# Fitting a nanobody to ribonuclease P protein

A phenylalanine on a helix is the landmark of this site on the ribonuclease P protein component from Calditrichota. Near it lie a sheet bearing more aromatic rings and a stretch rich in arginine.

Target sequence: MSSKKFALPRKKILKRAAEIQAVFDAGIKRSGKYLTLFLKPESVGHEKFAVFINRRVGKAVQRNRMKRLIREIYRLHPDWFRGYSVIIYIKRFRDDYHYLEREVHQLLSRQA

Starting nanobody: EVQLVESGGGLVQAGGSLRLSCVASGITARVDMRAWYRQPPGNERDWVATILPTFRDYADSVKGRFTVSRDNAKNTLYLQMNSLEPEDTATYYCWDDENKIWGQGTLVTVSS

In silico complex, binder last:
Amino acid sequence: MSSKKFALPRKKILKRAAEIQAVFDAGIKRSGKYLTLFLKPESVGHEKFAVFINRRVGKAVQRNRMKRLIREIYRLHPDWFRGYSVIIYIKRFRDDYHYLEREVHQLLSRQA
Amino acid sequence: EVQLVESGGGLVQAGGSLRLSCVASGITARVDMRAWYRQPPGNERDWVATILPTFRDYADSVKGRFTVSRDNAKNTLYLQMNSLEPEDTATYYCWDDENKIWGQGTLVTVSS
């Protein structure tokens, strides 16, 4: 069972340096305790996503766990990210899906 | 081959200032994530600052005193250290997140 209806397609991933730079250049930043979101307005259907993580967050297994949780939040909430490309920067460890889910939602709801 | 070379360390009086450089070779100008860490004598390596294209993140102990910056044309990362305290004495290391490499370090000694 490797395939799921809601798997994140590869075309949704910010890979190119120019695309990543464009999200940062848009200048929209929203910071919480564990996460900082960088947003760029985007045509619907062209939204892209990346996750970055500070090495201080933990050891490799903890960092990979955090990235997996954030990717899952993105995958399960396409309506939250409609109209934006986003970079999510993870700066502290918190192995709690529901806490991180609430923080992401709150940060997306704030006005800069 | 990617190499990071730190320089600018030395002996400085408390209250003084020092500027560290980290030159990356074998990398063309790219959007990436780089960081400064420091290792006080007899202690573990601690995070100091991280730079992303348009974002800087600092450890609480150095906020307001240290500034990280980048010159993309020279592929060089800087750490401006002001209001130095004896507790800032450490070997300072540059980290490149994309290539997962450390520099060899530069020693900063702050005397009272």

All structures and outcomes here are computed rather than measured, with effects on binding predicted from modelled interfaces. Numbering runs sequentially along each chain and follows no antibody scheme.

At the start, the binder's CDR2 loop covers that phenylalanine, Phe24, and the neighbouring sheet. CDR1 meets target Ile20, while binder Trp47 and Trp95 lie against target Arg56 and Arg55, respectively. Each candidate edits the reference, the best binder so far, and is compared with it.

## 1. A29S

Problem: Binder Ala29, in CDR1, has no lasting contact with the target. What does adding a hydroxyl do?

Solution: The candidate ranks lower. Ser29 grazes target Ala17, a contact too faint to explain the drop.

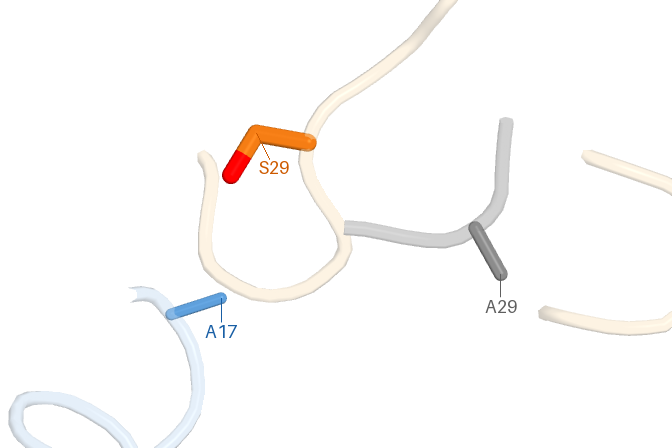
A29S beside target Ala17, with the old binder laid onto the new pose; old side chains are gray, new ones orange and target residues blue. Here and below, any dashes link polar atoms that lie close in one sampled model; some don't hold up in repeat predictions, and the text doesn't count them.

## 2. T50P, L52N, F55L

Problem: In CDR2, Thr50 brushes target Asn54 and Tyr89, Leu52 rests on target Phe24 and Tyr89, and Phe55 on target Lys29, Phe38 and Tyr89. What if all three change?

Solution: It ranks far lower, with no reliable placement on the target. Lost hydrophobic packing or a backbone strained by proline could be responsible.

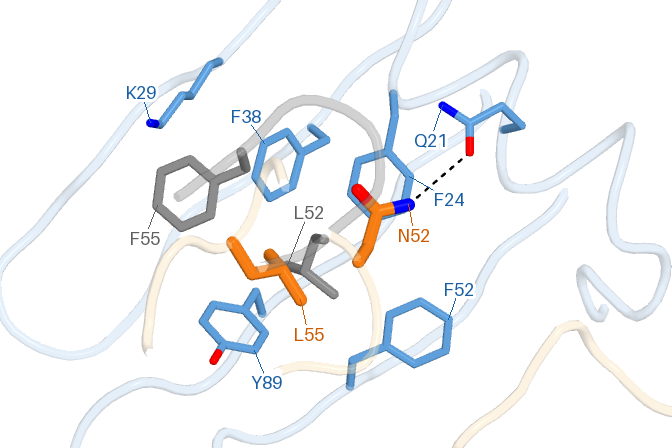
F55L and L52N among target Phe24, Lys29, Phe38 and Tyr89.

## 3. T28I

Problem: Binder Thr28, in CDR1, makes no regular target contact. How does nonpolar isoleucine compare?

Solution: Isoleucine ranks far lower, and the binding pose becomes uncertain. The contacts offer no explanation.

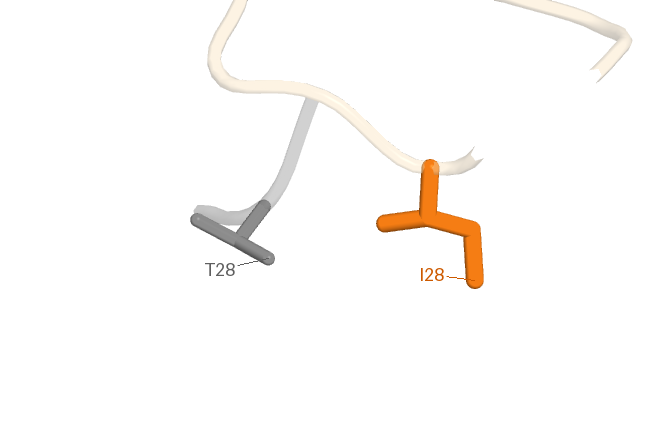
T28I laid onto the reference pose, with no target residue near enough to draw.

## 4. V31T

Problem: Binder Val31, in CDR1, leans on Ile20 of the target helix. Can similarly shaped threonine stand in?

Solution: This candidate ranks far lower and cannot be placed with confidence. A hydroxyl replaces a methyl, which probably suits the nonpolar Ile20 poorly.

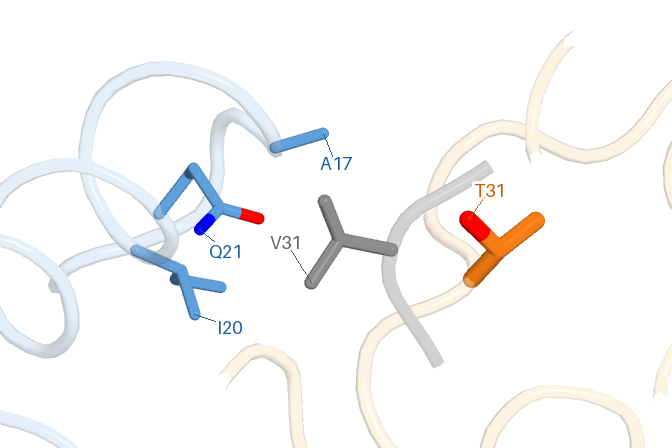
V31T facing target Ala17, Ile20 and Gln21.

## 5. L52W, P53T, T54S

Problem: Binder Leu52, Pro53 and Thr54 cluster against target Phe24, with Thr54 also hydrogen-bonding to its backbone. What follows from rebuilding the cluster?

Solution: The result ranks far lower and lacks a dependable pose. Tryptophan may crowd the site, or the turn may loosen without proline, but the effects cannot be separated.

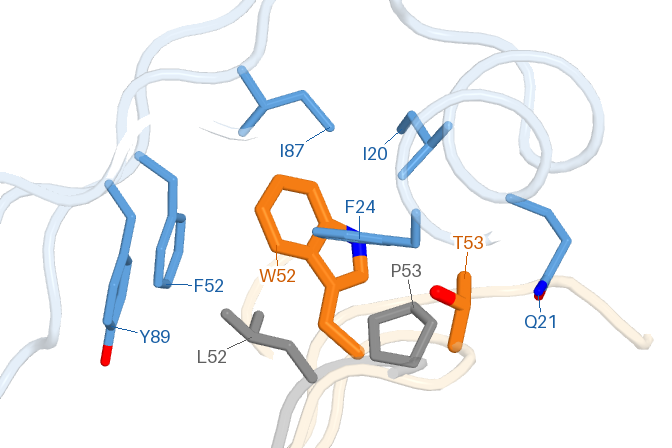
L52W and P53T near target Ile20, Phe24, Phe52 and Tyr89.

## 6. T54I

Problem: Binder Thr54 both packs against target Phe24 and bonds to its backbone. What does isoleucine do here?

Solution: It ranks far lower, and no clear pose emerges. Isoleucine is larger and has no hydroxyl, so the likely costs are crowding and the missing hydrogen bond.

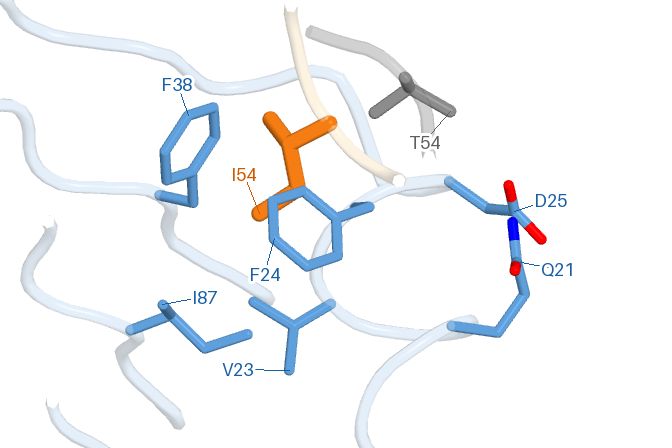
T54I laid onto the reference pose, near target Val23, Phe24 and Asp25.

## 7. L52Q, T54A, W95F

Problem: Binder Leu52 and Thr54 meet target Phe24, while Trp95 in CDR3 lies against target Arg55. How do glutamine, alanine and phenylalanine fare in their places?

Solution: Together they rank far lower, leaving the complex ill defined. Any could contribute: glutamine brings polarity to an aromatic patch, alanine lacks the hydroxyl, and phenylalanine offers arginine a smaller ring face.

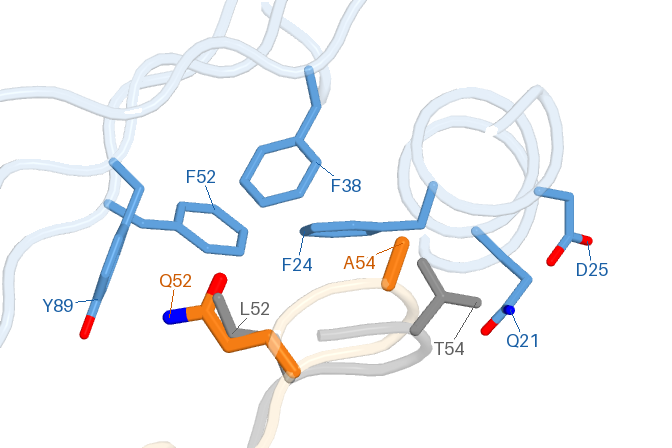
L52Q and T54A laid onto the reference pose, around target Phe24, Phe38 and Tyr89.

## 8. L52I, T54W, D57S

Problem: Binder Leu52 and Thr54 sit on target Phe24, and Asp57 in CDR2 hydrogen-bonds to target Tyr89. Where does this triple edit rank?

Solution: Far lower, with no trustworthy pose. Bulky tryptophan in place of compact threonine is a plausible cause, though it is not tested alone.

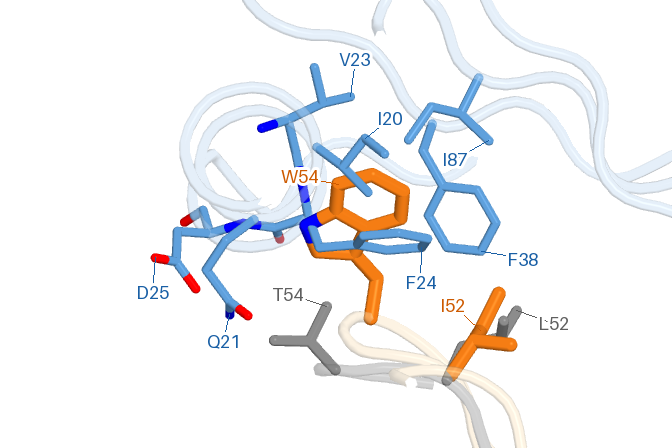
T54W and L52I laid onto the reference pose, near target Phe24, Asp25 and Phe38.

## 9. V31I, T50I, F55P

Problem: Binder Val31 touches target Ile20, Thr50 skims target Asn54 and Tyr89, and Phe55 covers target Lys29, Phe38 and Tyr89. What happens when they change together?

Solution: The candidate ranks far lower, and its placement is uncertain. Proline probably cannot cover the sheet as an aromatic ring does, although either isoleucine may also matter.

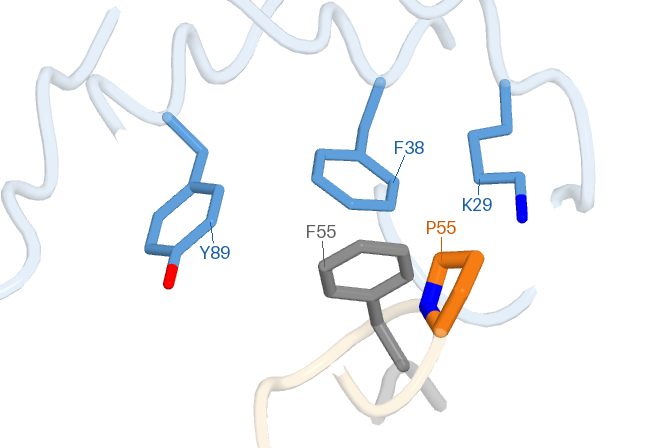
F55P laid onto the reference pose, opposite target Lys29, Phe38 and Tyr89.

## 10. R30P, D32S, R56T

Problem: Binder Arg30 and Asp32 in CDR1, and Arg56 in CDR2, have no persistent target contacts. What comes of replacing these charged residues?

Solution: The candidate ranks higher and becomes the reference, carrying all three edits forward. The new residues also stay off the target. Elsewhere, binder Thr50 settles against target Tyr89, and binder Asp57 loses its hydrogen bond to that tyrosine. The benefit may come through loop shape or charge, and no single edit can be credited.

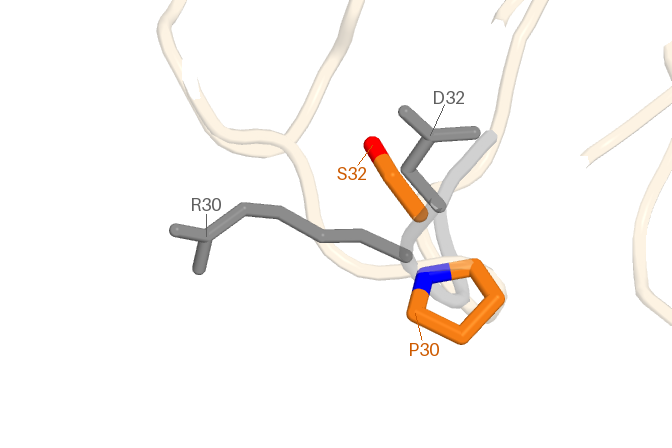
R30P and D32S, with no target residue near enough to draw.

## 11. V31I

Problem: Binder Val31 now nestles among target Ala17, Ile20 and Gln21. What does one more carbon do?

Solution: Isoleucine ranks far lower. It touches the same residues, and binder Thr50 even gains a hydrogen bond to target Asn54. The contacts do not explain the fall, though a tight fit against the helix might.

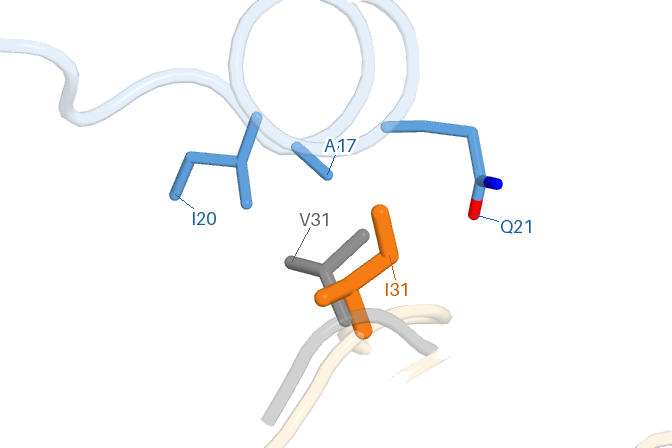
V31I against target Ala17, Ile20 and Gln21.

## 12. D97G

Problem: Binder Asp97, in CDR3, only just reaches target Ile53. Does removing its side chain matter?

Solution: With glycine the binder ranks far lower and has no convincing pose. So faint a contact hardly accounts for this; glycine may make CDR3 too flexible.

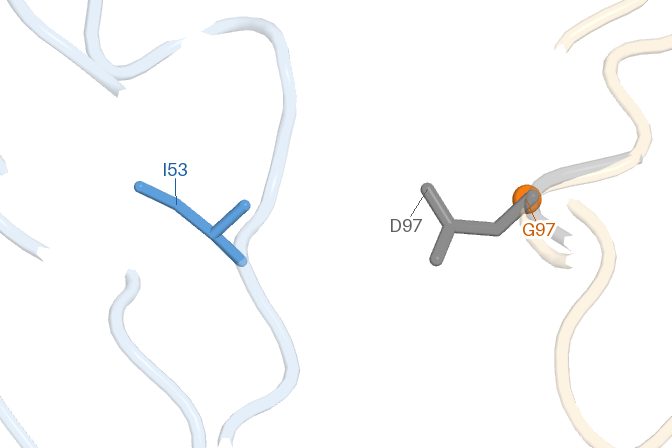
D97G laid onto the reference pose, beside target Ile53.

## 13. P30E, V31F, K100E

Problem: Binder Pro30 and Lys100, the latter in CDR3, lack regular target contacts, while Val31 meets target Ala17, Ile20 and Gln21. How do two glutamates and a phenylalanine compare?

Solution: They rank far lower, and the interface cannot be modelled reliably. The ring may be too large for position 31, but the added negative charge and lost proline cloud the cause.

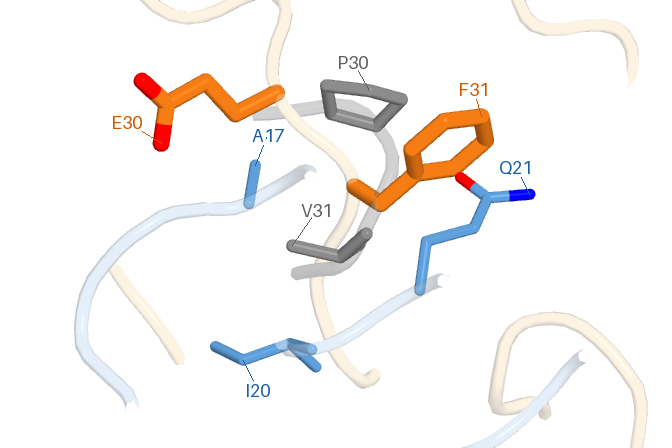
V31F and P30E near target Ala17, Ile20 and Gln21.

## 14. F55W

Problem: Binder Phe55 lies across target Lys29, Phe38 and Tyr89. How does this patch receive a larger aromatic?

Solution: Tryptophan ranks far lower. Its partners are unchanged, so they leave the result unexplained; perhaps the double ring fits less comfortably among them.

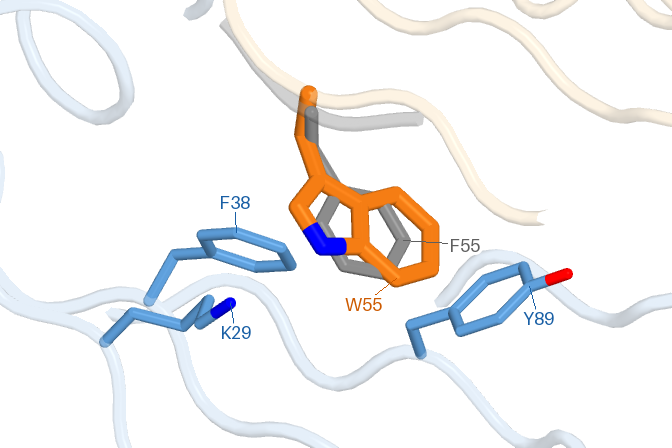
F55W against target Lys29, Phe38 and Tyr89.

## 15. V31F

Problem: Binder Val31 contacts target Ala17, Ile20 and Gln21. What does phenylalanine do on its own?

Solution: This edit ranks far lower. Phe31 keeps target Ala17 and Ile20 but loses Gln21. Binder Tyr37 also loses its hydrogen bond to target Asn54, and binder Thr50 its packing against target Tyr89, suggesting that the ring pushes the nanobody out of position.

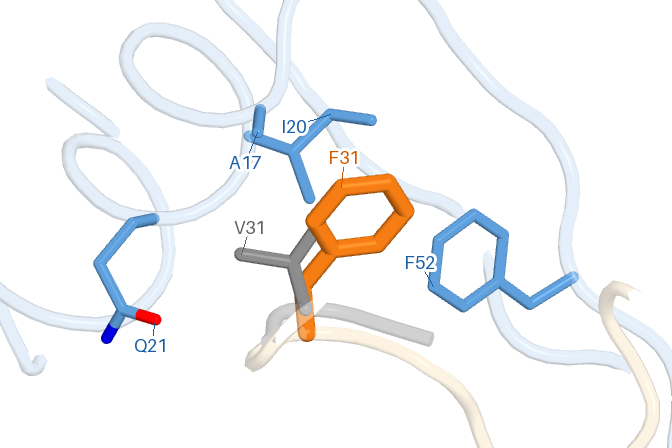
V31F with target Ala17, Ile20, Gln21 and Phe52.

## 16. P30S, S32D, T54S

Problem: Binder Pro30 and Ser32 make no lasting target contact, whereas Thr54 bonds to and rests against target Phe24. What is the effect of replacing all three?

Solution: The candidate ranks far lower, without a settled pose. Ser54 keeps a hydroxyl but gives up a methyl that may aid packing. Undoing the earlier CDR1 edits could matter as much.

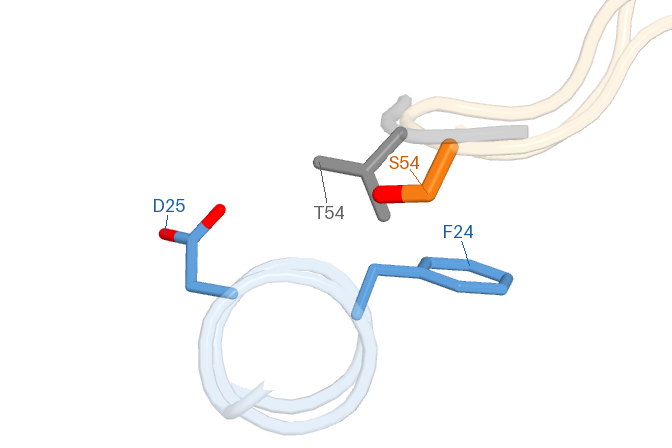
T54S beside target Phe24 and Asp25.

## 17. A29S

Problem: Binder Ala29 still has no regular target contact, but its loop now contains Pro30 and Ser32. How does serine fare here?

Solution: It ranks higher, and A29S joins the reference. Ser29 grazes target Ala17 just as in candidate 1, so that contact cannot explain the reversal. The effect probably depends on the surrounding loop.

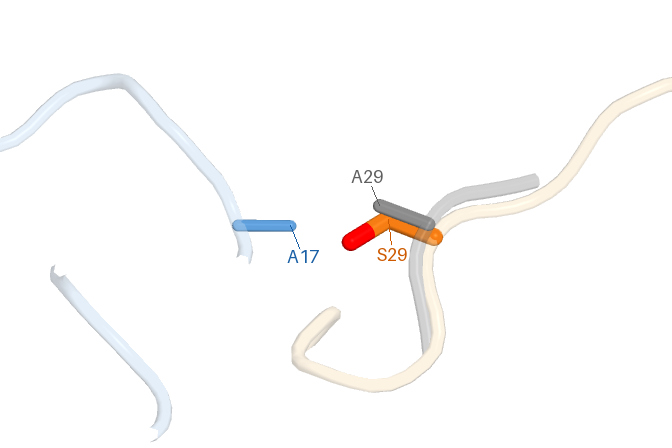
A29S beside target Ala17.

## 18. F55Y

Problem: Binder Phe55 still covers target Lys29, Phe38 and Tyr89. What does a hydroxyl on its ring change?

Solution: The candidate ranks about level, and the reference stays. Tyr55 keeps the same partners. Binder Tyr37 gains a hydrogen bond to the backbone of target Arg56, binder Thr50 bonds to target Asn54, and binder Leu52 reaches target Tyr89, all without net benefit. A single six-membered ring seems to be what this patch suits.

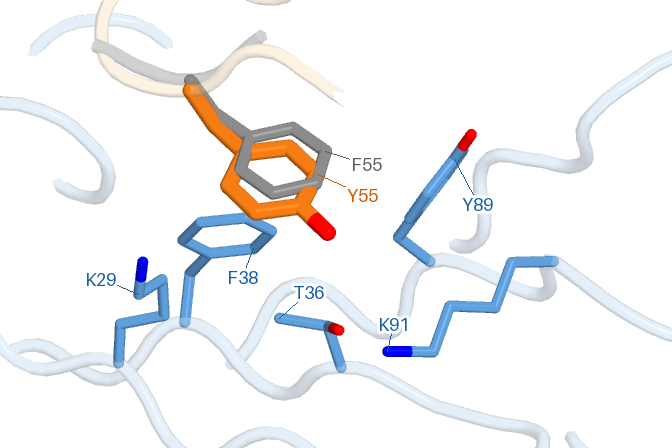
F55Y among target Lys29, Thr36, Phe38, Tyr89 and Lys91.

## 19. L52F

Problem: Binder Leu52 now presses against target Phe24 and Phe52. How does another ring fare among these aromatics?

Solution: It ranks lower. The new ring keeps both partners and adds target Ile87 and Tyr89, while binder Thr50 bonds to target Asn54. However, binder Met33 leaves target Phe52, and binder Tyr37 loses its hydrogen bonds to target Asn54 and the Arg55 backbone. Extra local packing apparently costs the fit elsewhere.

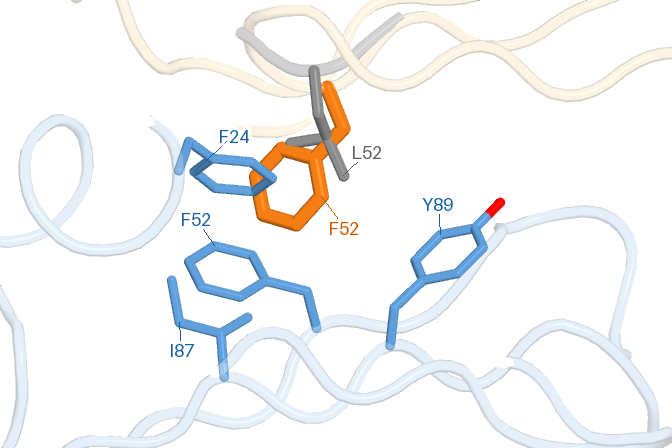
Binder L52F among target Phe24, Phe52, Ile87 and Tyr89.

## The resulting design

Candidate 17 is the best overall. It carries A29S, R30P, D32S and R56T, ranks far higher than the start, and has a confidently predicted interface.

Final sequence: EVQLVESGGGLVQAGGSLRLSCVASGITSPVSMRAWYRQPPGNERDWVATILPTFTDYADSVKGRFTVSRDNAKNTLYLQMNSLEPEDTATYYCWDDENKIWGQGTLVTVSS

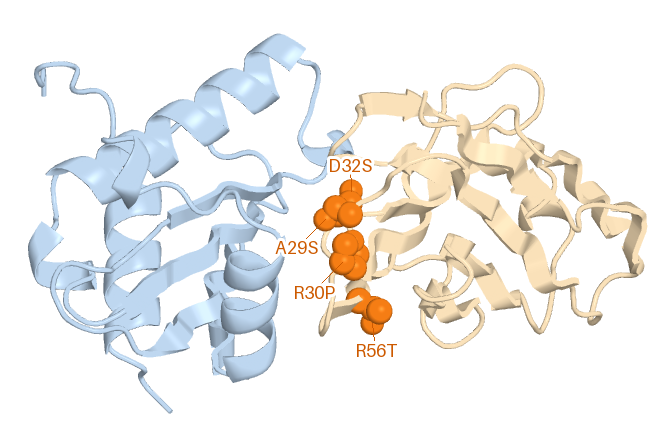
The final complex, with the target pale blue, the binder pale orange and side chains that differ from the start as orange spheres.

## What this target wants

Along the target helix, the predictions favor compact side chains. Binder Val31 fits against target Ala17, Ile20 and Gln21, where polar threonine and larger isoleucine or phenylalanine all rank far lower. Target Phe24 is cradled by binder Leu52, Pro53 and Thr54. The preferred pattern is a medium aliphatic residue at 52 and, at 54, a small one whose hydroxyl can reach the target backbone.

On the sheet, they favor phenylalanine or tyrosine at binder position 55, over target Lys29, Phe38 and Tyr89. In the final model, binder Met33 rests on target Phe52 and Tyr89, and binder Asp57 again bonds to Tyr89. Binder aromatics Tyr37, Trp47, Trp95 and Trp102 meet the target stretch from Asn54 to Arg56, though none is tested alone.

The predictions argue against extra bulk at binder positions 31, 52, 54 and 55, even when it adds contacts, and against isoleucine at 28 or glycine at 97. They favor keeping the central contacts intact and placing small, uncharged residues at the edge, at binder positions 29, 30, 32 and 56, with each such edit judged alongside its neighbours.